# Fitting a helical minibinder to a bacterial RNA methyltransferase

A protein surface that mixes oily side chains with polar and charged ones poses an awkward chemical problem. A binder gains by covering the oily parts, but each polar group it strips of water needs a new partner. That was the problem on our target, bacterial ribosomal RNA large subunit methyltransferase H.

The target sequence: MPIKICAVGYDKKDPLSQQAEDYLMRGGKRLGATIVPVAEAKRKKNQNDADHRQFEGEKLLAASERCYRIAMDARGKMFSSEQFASQLEKLQNQGQNIAFLIGGATGLSDDVKKTADLMLSLSPMTLPHRLALCFLSEQLYRCAEIWRGGPYHK

The starting binder, 79 residues long: HDDDEDLYRALLRFRQRLQRRLRARRARRRRGSSSFNFDDGDDDDDEAEEDEEEDERFAASLRFLAQMLAQLRRRMASQ

The predicted pose of the binder on its target:
């Protein structure tokens, strides 16, 4: 079952984004993860951060229709690497199409948080979205290594 | 062991990988540029501008990681 990472403001020329792609490629077919770019809200003089979050949130939800949605948020549930790998495998065995949702600079809308099936945290520290993407990708590669007993995870 | 230390180590690893990639790109450009080309075309200027732009993206990413590492170090030291 393919995994989507729906990322607001994805820039394929960014070296951290390219590093994230490398982690996902190393996860192979078993991981089957791809980045789905989501449009970033453009600055307009009559819009505030909440308007930007709402626009980006609508695009994130549209990109993840019929998916098990995992919203990335510092206040989400934290897992060990083994627990994360086990949770993903369980969802895949249930036939879920998994979508990770990474907000832009203004964060996730309330609608995204309310609609998500799971809120996940990679760190108690709030991570900028470029770094969150790279860190999530590394953790997904680690899951694939755990599933196949590879040497990357000790 | 805490989550801040794990993040700190991950950021160091990301920085090291970016530094290695930048060094490898520069080495490839040095090997390519050791063959002399006639300096009569806009193509040489366009290629140099693209290389400079890529170098600036790497530099910006390395500065970003340095700022995050410094912020995290201070957070860990204030505990």
């Amino acid at each position: 079952m393919p995994i989507k990472i729906c990322a607001v403001g994805y820039d394929k020329k960014d070296p951290l984004s390219q590093q994230a792609e490398d982690y996902l490629m190393r996860g192979g077919k078993r991981l089957g993860a791809t980045i789905v770019p989501v449009a970033e809200a453009k600055r307009k003089k009559n819009q505030n951060d909440a308007d930007h979050r709402q626009f980006e949130g609508e695009k994130l939800l549209a990109a993840s229709e019929r998916c098990y949605r995992i919203a990335m948020d510092a206040r989400g549930k934290m897992f060990s690497s083994e627990q994360f790998a086990s949770q993903l495998e369980k969802l895949q065995n249930q036939g879920q199409n998994i979508a990770f949702l990474i907000g832009g600079a203004t964060g996730l809308s309330d609608d995204v948080k309310k609609t998500a099936d799971l809120m996940l945290s990679l760190s108690p520290m709030t991570l900028p979205h470029r770094l969150a993407l790279c860190f999530l990708s590394e953790q997904l590669y680690r899951c694939a290594e755990i599933w196949r007993g590879g040497p990357y995870h000790k | 062991h805490d989550d801040d230390e794990d993040l700190y180590r991950a950021l160091l690893r990301f920085r090291q990988r970016l530094q290695r990639r930048l060094r490898a790109r520069r080495a490839r450009r040095r090997r390519g540029s050791s063959s002399f080309n006639f300096d009569d075309g806009d193509d040489d200027d366009d290629e140099a501008e693209e290389d400079e732009e890529e170098d600036e993206r790497f530099a910006a990413s390395l500065r970003f990681l340095a700022q995050m590492l410094a912020q995290l170090r201070r957070r860990m030291a204030s505990q």

Every structure and every outcome here was computed, and nothing about binding was measured. At each step, a script edited the best design so far, which we call the incumbent, and the variant was compared with it. The first incumbent was the starting binder, which the prediction could not place reliably on the target.

## 1. Position 14

We began with F to V at position 14, in the binder's first helix, and the ranking hardly moved. An aromatic ring gave way to a small branched side chain, but neither version had a dependable pose from which to read contacts. The starting design stayed.

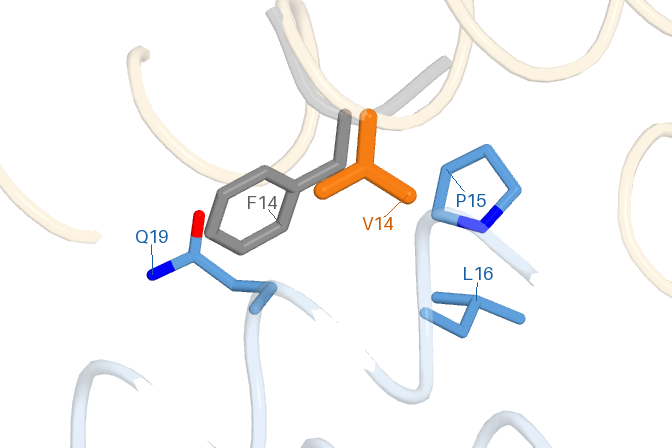
F to V at position 14 near target P15, L16 and Q19, with the old binder laid onto the new pose; close-ups show the old side chain in gray, the new in orange and target residues in blue. Only one of the repeated predictions is pictured each time, with dashes for its possible hydrogen bonds; the discussion ignores those that don't recur across predictions.

## 2. Position 61

S to Q at position 61, in the second helix, ranked worse. Glutamine offers hydrogen bonds at a longer reach than serine, but the binder's placement remained uncertain and gave no explanation. The edit was dropped.

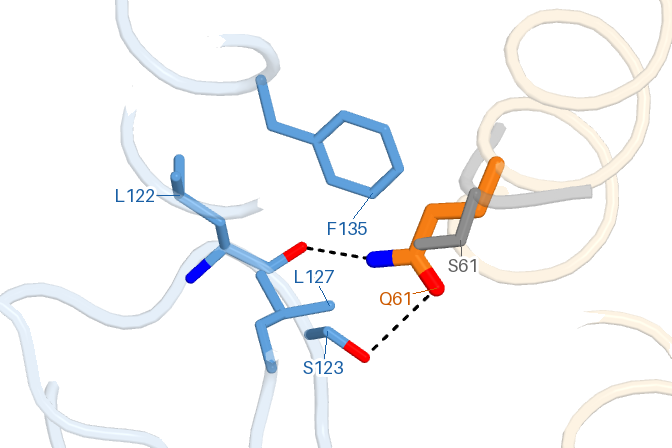
S to Q at position 61 near target L122, S123, L127 and F135, with the old binder laid onto the new pose.

## 3. Positions 57 and 68

This step combined R to F at position 57 with M to R at position 68, and the pair was expected to hurt. In effect, a positive charge and a nonpolar side chain traded places along the second helix. No trustworthy pose emerged, and neither edit could be blamed alone. Both were discarded.

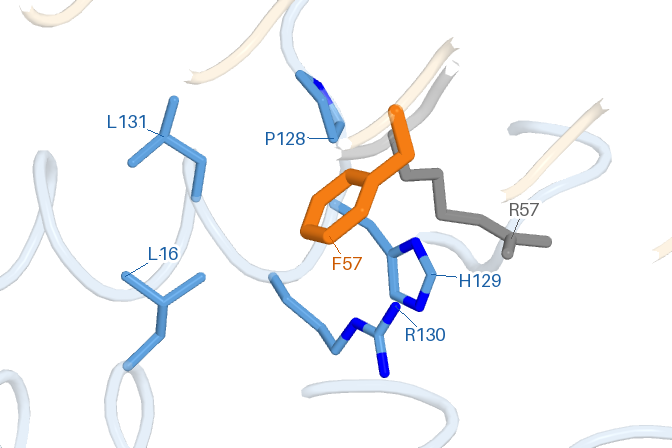
R to F at position 57 with target L16, P128, H129, R130 and L131, the old binder laid onto the new pose.

## 4. Position 57

R to D at position 57 also ranked below the incumbent. Reversing this charge on the second helix left the binder without a settled position, so we could not tie the loss to any particular repulsion. Arginine stayed.

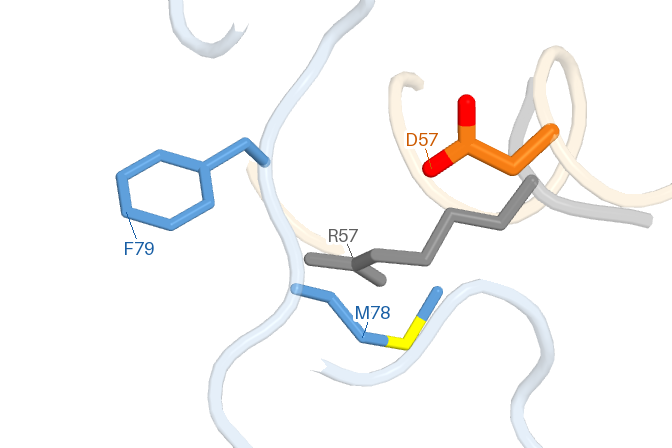
R to D at position 57 near target M78 and F79, with the old binder laid onto the new pose.

## 5. Position 65

L to W at position 65 was expected to hurt. Tryptophan brought more nonpolar surface to the second helix, but such bulk pays only where it fits, and no convincing fit appeared. We kept leucine.

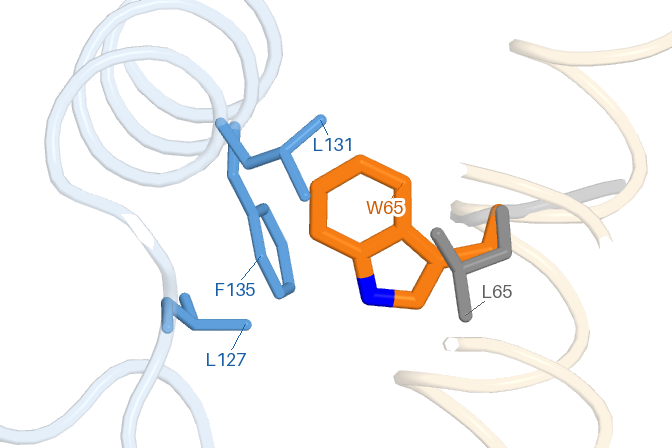
L to W at position 65 near target L127, L131 and F135, with the old binder laid onto the new pose.

## 6. Position 57

With R to Y at position 57, the design ranked worse. Tyrosine replaced the charge with a ring and a hydroxyl, yet the pose was still too uncertain to interpret. The incumbent held.

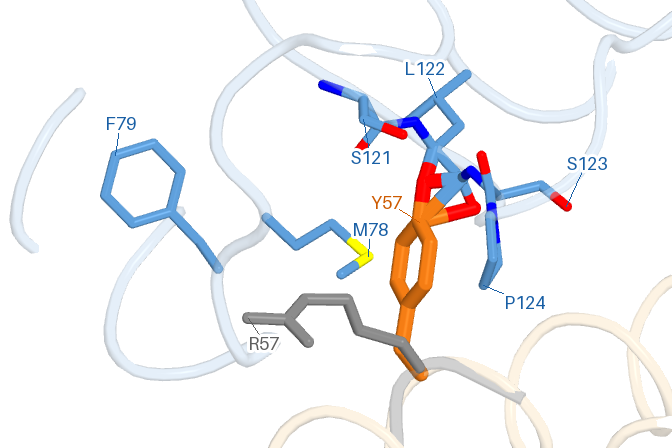
R to Y at position 57 beside target M78, F79 and S121 through P124, with the old binder laid onto the new pose.

## 7. Positions 57 and 65

R to Y at position 57 returned, together with L to I at position 65, and the combination ranked worse. Changing the branching at 65 did not rescue the tyrosine variant, and again there were no reliable contacts to consult. Neither edit was kept.

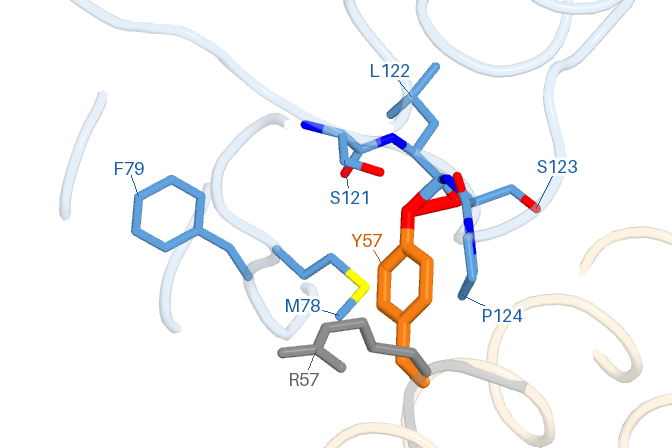
R to Y at position 57 in the double variant, beside target M78, F79 and S121 through P124, with the old binder laid onto the new pose.

## 8. Position 6

D to R at position 6, near the beginning of the first helix, was expected to help. The binder now had a confident pose, in which its R6 hydrogen-bonded to the target's S81 and to the backbone of F79. Arginine is long and donates hydrogen bonds, whereas aspartate is short and accepts them, so it plausibly supplied an anchor that this polar edge could use. This variant became the incumbent.

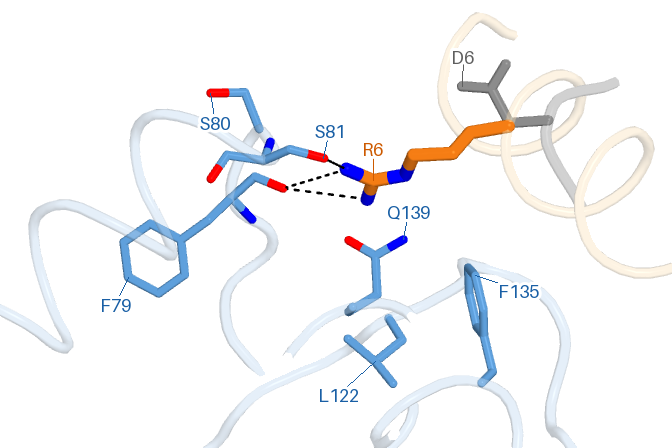
D to R at position 6 with target F79, S80, S81, L122, F135 and Q139.

## 9. Position 69

L to I at position 69 left the ranking about where it was. Neither side chain at this second-helix position touched the target consistently, which probably explains the indifference. Leucine remained.

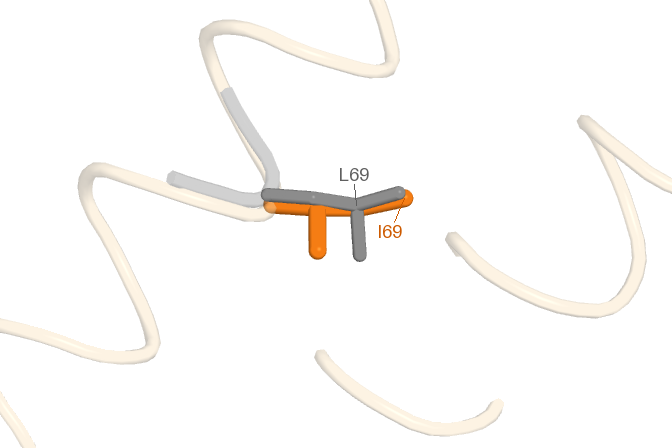
L to I at position 69, with no target residue near enough to draw.

## 10. Position 17

R to Q at position 17, in the first helix, ranked better and was carried forward. The arginine had rested against the target's Q19 and Y23, hydrogen-bonded to Y23 and formed a salt bridge with D22, but it also sat close to the target's positive R26. Glutamine hydrogen-bonded to both Q19 and Y23 while still lying against Q19.

Relief from like-charge repulsion, along with the new hydrogen bond, may have outweighed the lost salt bridge. Elsewhere, the binder's S61 gained a hydrogen bond to target D14, and the binder's F14 lost contact with target Q19.

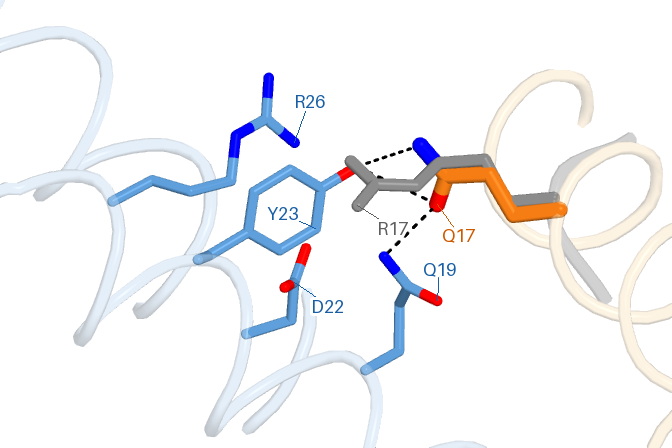
R to Q at position 17 with target Q19, D22, Y23 and R26.

## 11. Position 10

A to G at position 10 was expected to hurt. The alanine methyl had sat against the target's F135, which glycine only grazed. The binder's L11 picked up contact with that ring, but its L72 and R75 slipped off target M125 and P124. Thinner packing and glycine's tendency to loosen a helix were both plausible causes. Alanine stayed for this round.

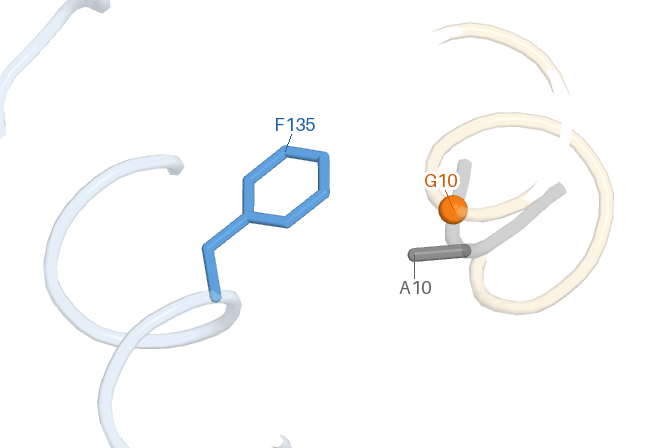
A to G at position 10 beside target F135.

## 12. Position 75

The variant with R to L at position 75 ranked worse and was set aside. Late in the second helix, the arginine had lain against the target's P124, whereas leucine merely brushed M125. Reach may have mattered more here than oiliness, since arginine's long stem can itself make nonpolar contact.

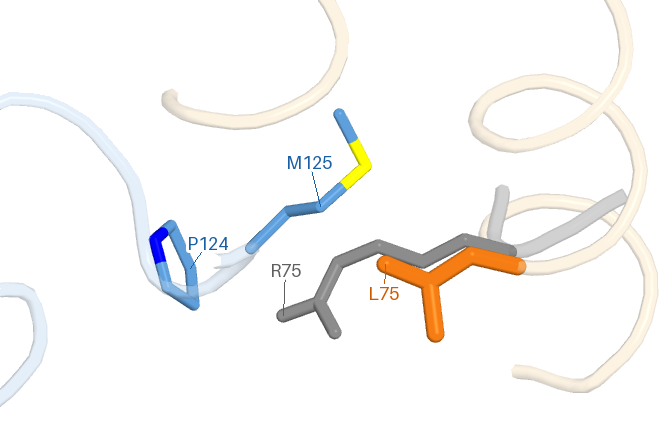
R to L at position 75 with target P124 and M125.

## 13. Position 71

Q to Y at position 71 ranked below the incumbent. Both side chains leaned on the target's M125, but with tyrosine present, the binder's M68 lost target P128 and its R75 lost P124. The larger ring may have nudged the second helix away from this loop. We retained glutamine.

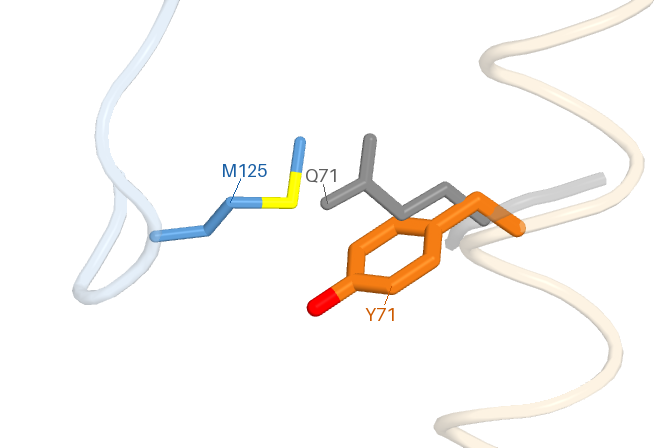
Q to Y at position 71 beside target M125.

## 14. Position 65

L to D at position 65 was expected to hurt badly. Leucine had been in contact with the target's L16, and with aspartate the binder no longer had a reliable pose. A carboxylate is costly to pull from water against a hydrocarbon surface, which likely contributed. The edit was rejected.

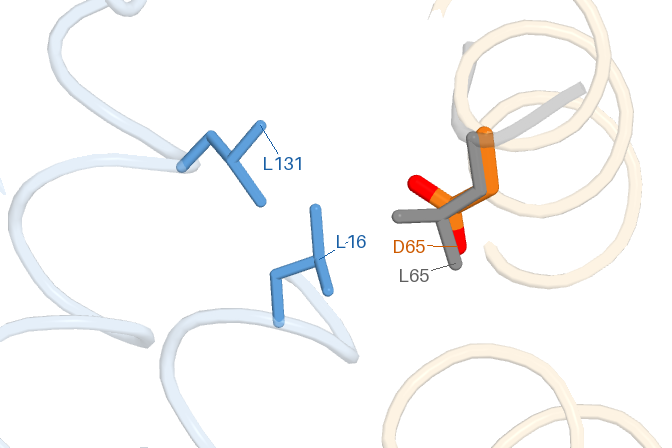
L to D at position 65 near target L16 and L131, with the variant laid onto the earlier design's pose.

## 15. Positions 58 and 64

F to Q at position 58 and F to T at position 64 together ranked far worse. The binder's F58 had covered target P15, while its F64 had nestled among L16, P128 and L131. With both rings replaced by smaller polar groups, the placement became uncertain. The second helix had probably lost much of its nonpolar footing, though we could not divide the damage between the edits. Both phenylalanines stayed.

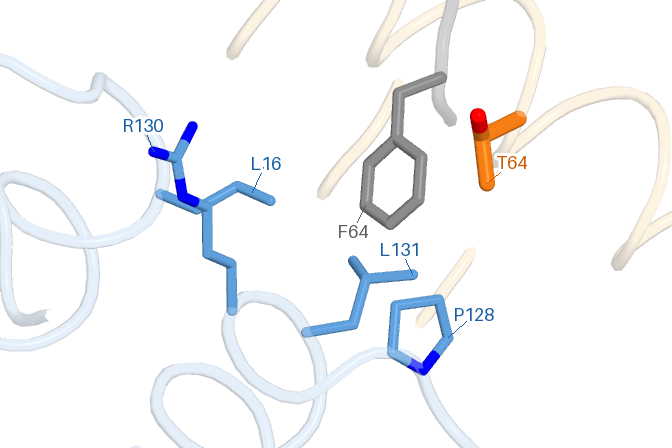
F to T at position 64 with target L16, P128, R130 and L131.

## 16. Position 68

M to Y at position 68 ranked far below the incumbent. Methionine had fitted against the target's P128 and L131, and the tyrosine variant lost its dependable pose. This spot may need a flexible, nonpolar chain. That reading was also compatible with the arginine in step 3, although that step had a second edit and no reliable pose. Methionine was retained.

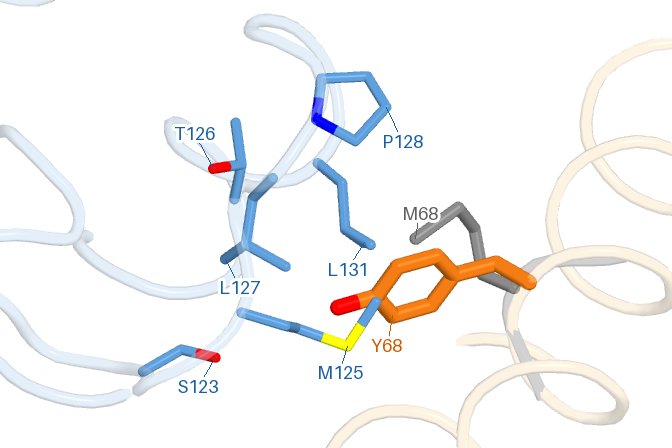
M to Y at position 68 near target S123, M125 through P128, and L131, with the variant laid onto the earlier design's pose.

## 17. Position 4

D to W at position 4 was expected to help, and it gave us a new incumbent. Aspartate had scarcely reached the target's P124, whereas tryptophan spread over P124 and M125. A broad ring plausibly suited those nonpolar loop residues better than a small charged group. The binder's R6 also gained a hydrogen bond to the backbone of target L122, although its L72 and R75 gave up their contacts with M125 and P124.

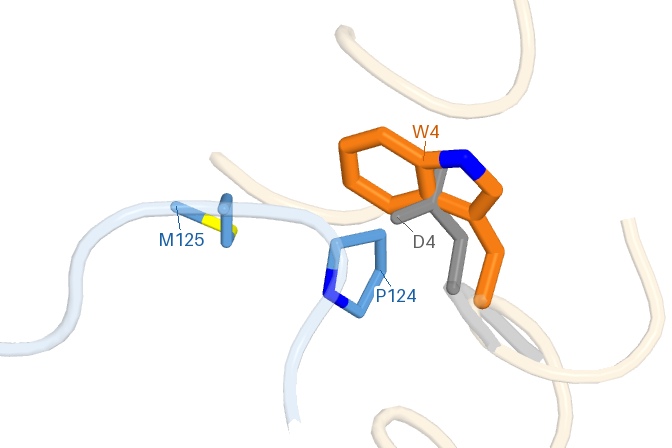
D to W at position 4 with target P124 and M125.

## 18. Positions 10 and 14

A to F at position 10 came with F to L at position 14, and the pair ranked better. Previously, the binder's A10 had touched only target F135, while its F14 lay against Y23, L131, C134, F135 and E138. Now F10 took over L131, C134, F135 and E138, and L14 met target L16, Q19 and C134.

The aromatic ring had effectively moved one helical turn, perhaps letting the two side chains share the surface more snugly. The binder's R6 added contacts with target S80 and F135 and a hydrogen bond to Q139, while its S61 lost the bond to target D14 and its L65 left L16. Neither edit was tested alone, so the credit belonged to the pair, and both were kept.

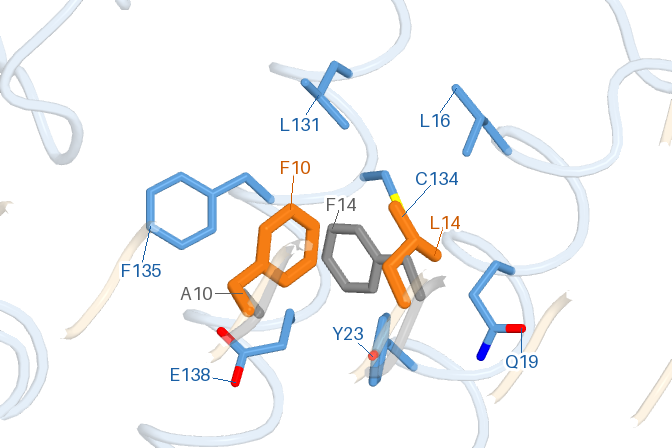
A to F at position 10 and F to L at position 14 with target L16, Q19, Y23, L131, C134, F135 and E138.

## 19. Positions 6 and 57

R to L at position 6, combined with R to A at position 57, was expected to hurt. The binder's R6 had hydrogen-bonded to target S81, Q139 and the backbones of F79 and L122. Leucine could make none of these bonds and only skimmed S81, Q139 and R142. At position 57, alanine kept contact with target P15 but left K13, removing both a packing contact and a nearby like charge. The lost hydrogen bonds seemed the likelier cause, but the edits were not separated. The incumbent stood.

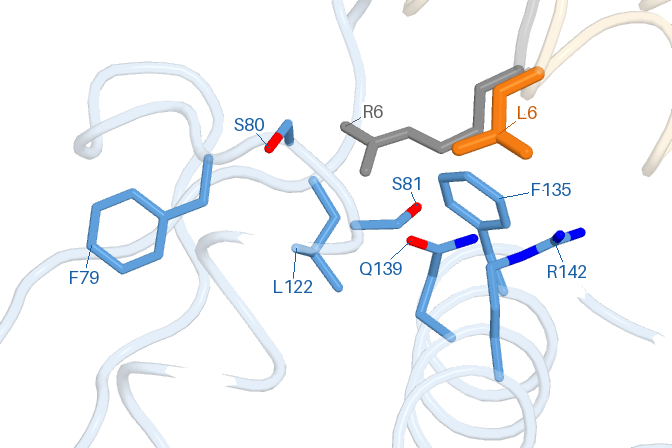
R to L at position 6 with target F79, S80, S81, L122, F135, Q139 and R142.

## What the predictions favored

The best design came from step 18. It had a confident predicted interface and ranked far better than the start. All its changes lay in the first helix: W4, R6, F10, L14 and Q17.

Its sequence: HDDWERLYRFLLRLRQQLQRRLRARRARRRRGSSSFNFDDGDDDDDEAEEDEEEDERFAASLRFLAQMLAQLRRRMASQ

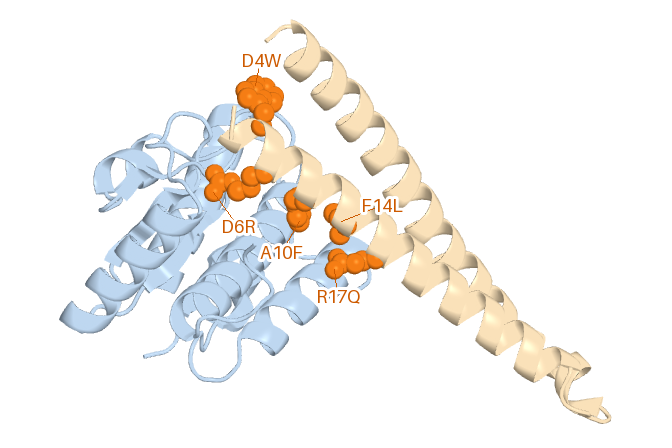
The whole final complex, with the target pale blue, the binder pale orange and side chains that differ from the start shown as orange spheres.

On the binder's first helix, the predictions favored a nonpolar stripe with a polar anchor toward each end. The stripe called for a broad ring at position 4, over target P124 and M125, and for F10 paired with L14, across target L16, L131, C134 and F135. The binder's L7 and L11 filled it out, though they were never edited. The anchors were a long hydrogen-bond donor at position 6, reaching the target's S81, Q139 and loop backbone, and a neutral amide at position 17, meeting Q19 and Y23. Also untested were the binder's R13, in a salt bridge with target E138, and its R21, hydrogen-bonded to Q18 and Q19.

On the second helix, the predictions favored keeping what was there: aromatic rings at 58 and 64, taken as a pair, leucine at 65 and flexible methionine at 68, along the target's patch of P15, L16, P128 and L131. They argued against polar or charged replacements in that group, tyrosine at 68 or 71, leucine at 75, glycine at 10 and a positive charge beside the target's R26. A next design for this target would be expected to fare best by covering its nonpolar surface with side chains that fit, while preserving the hydrogen bonds around the rim.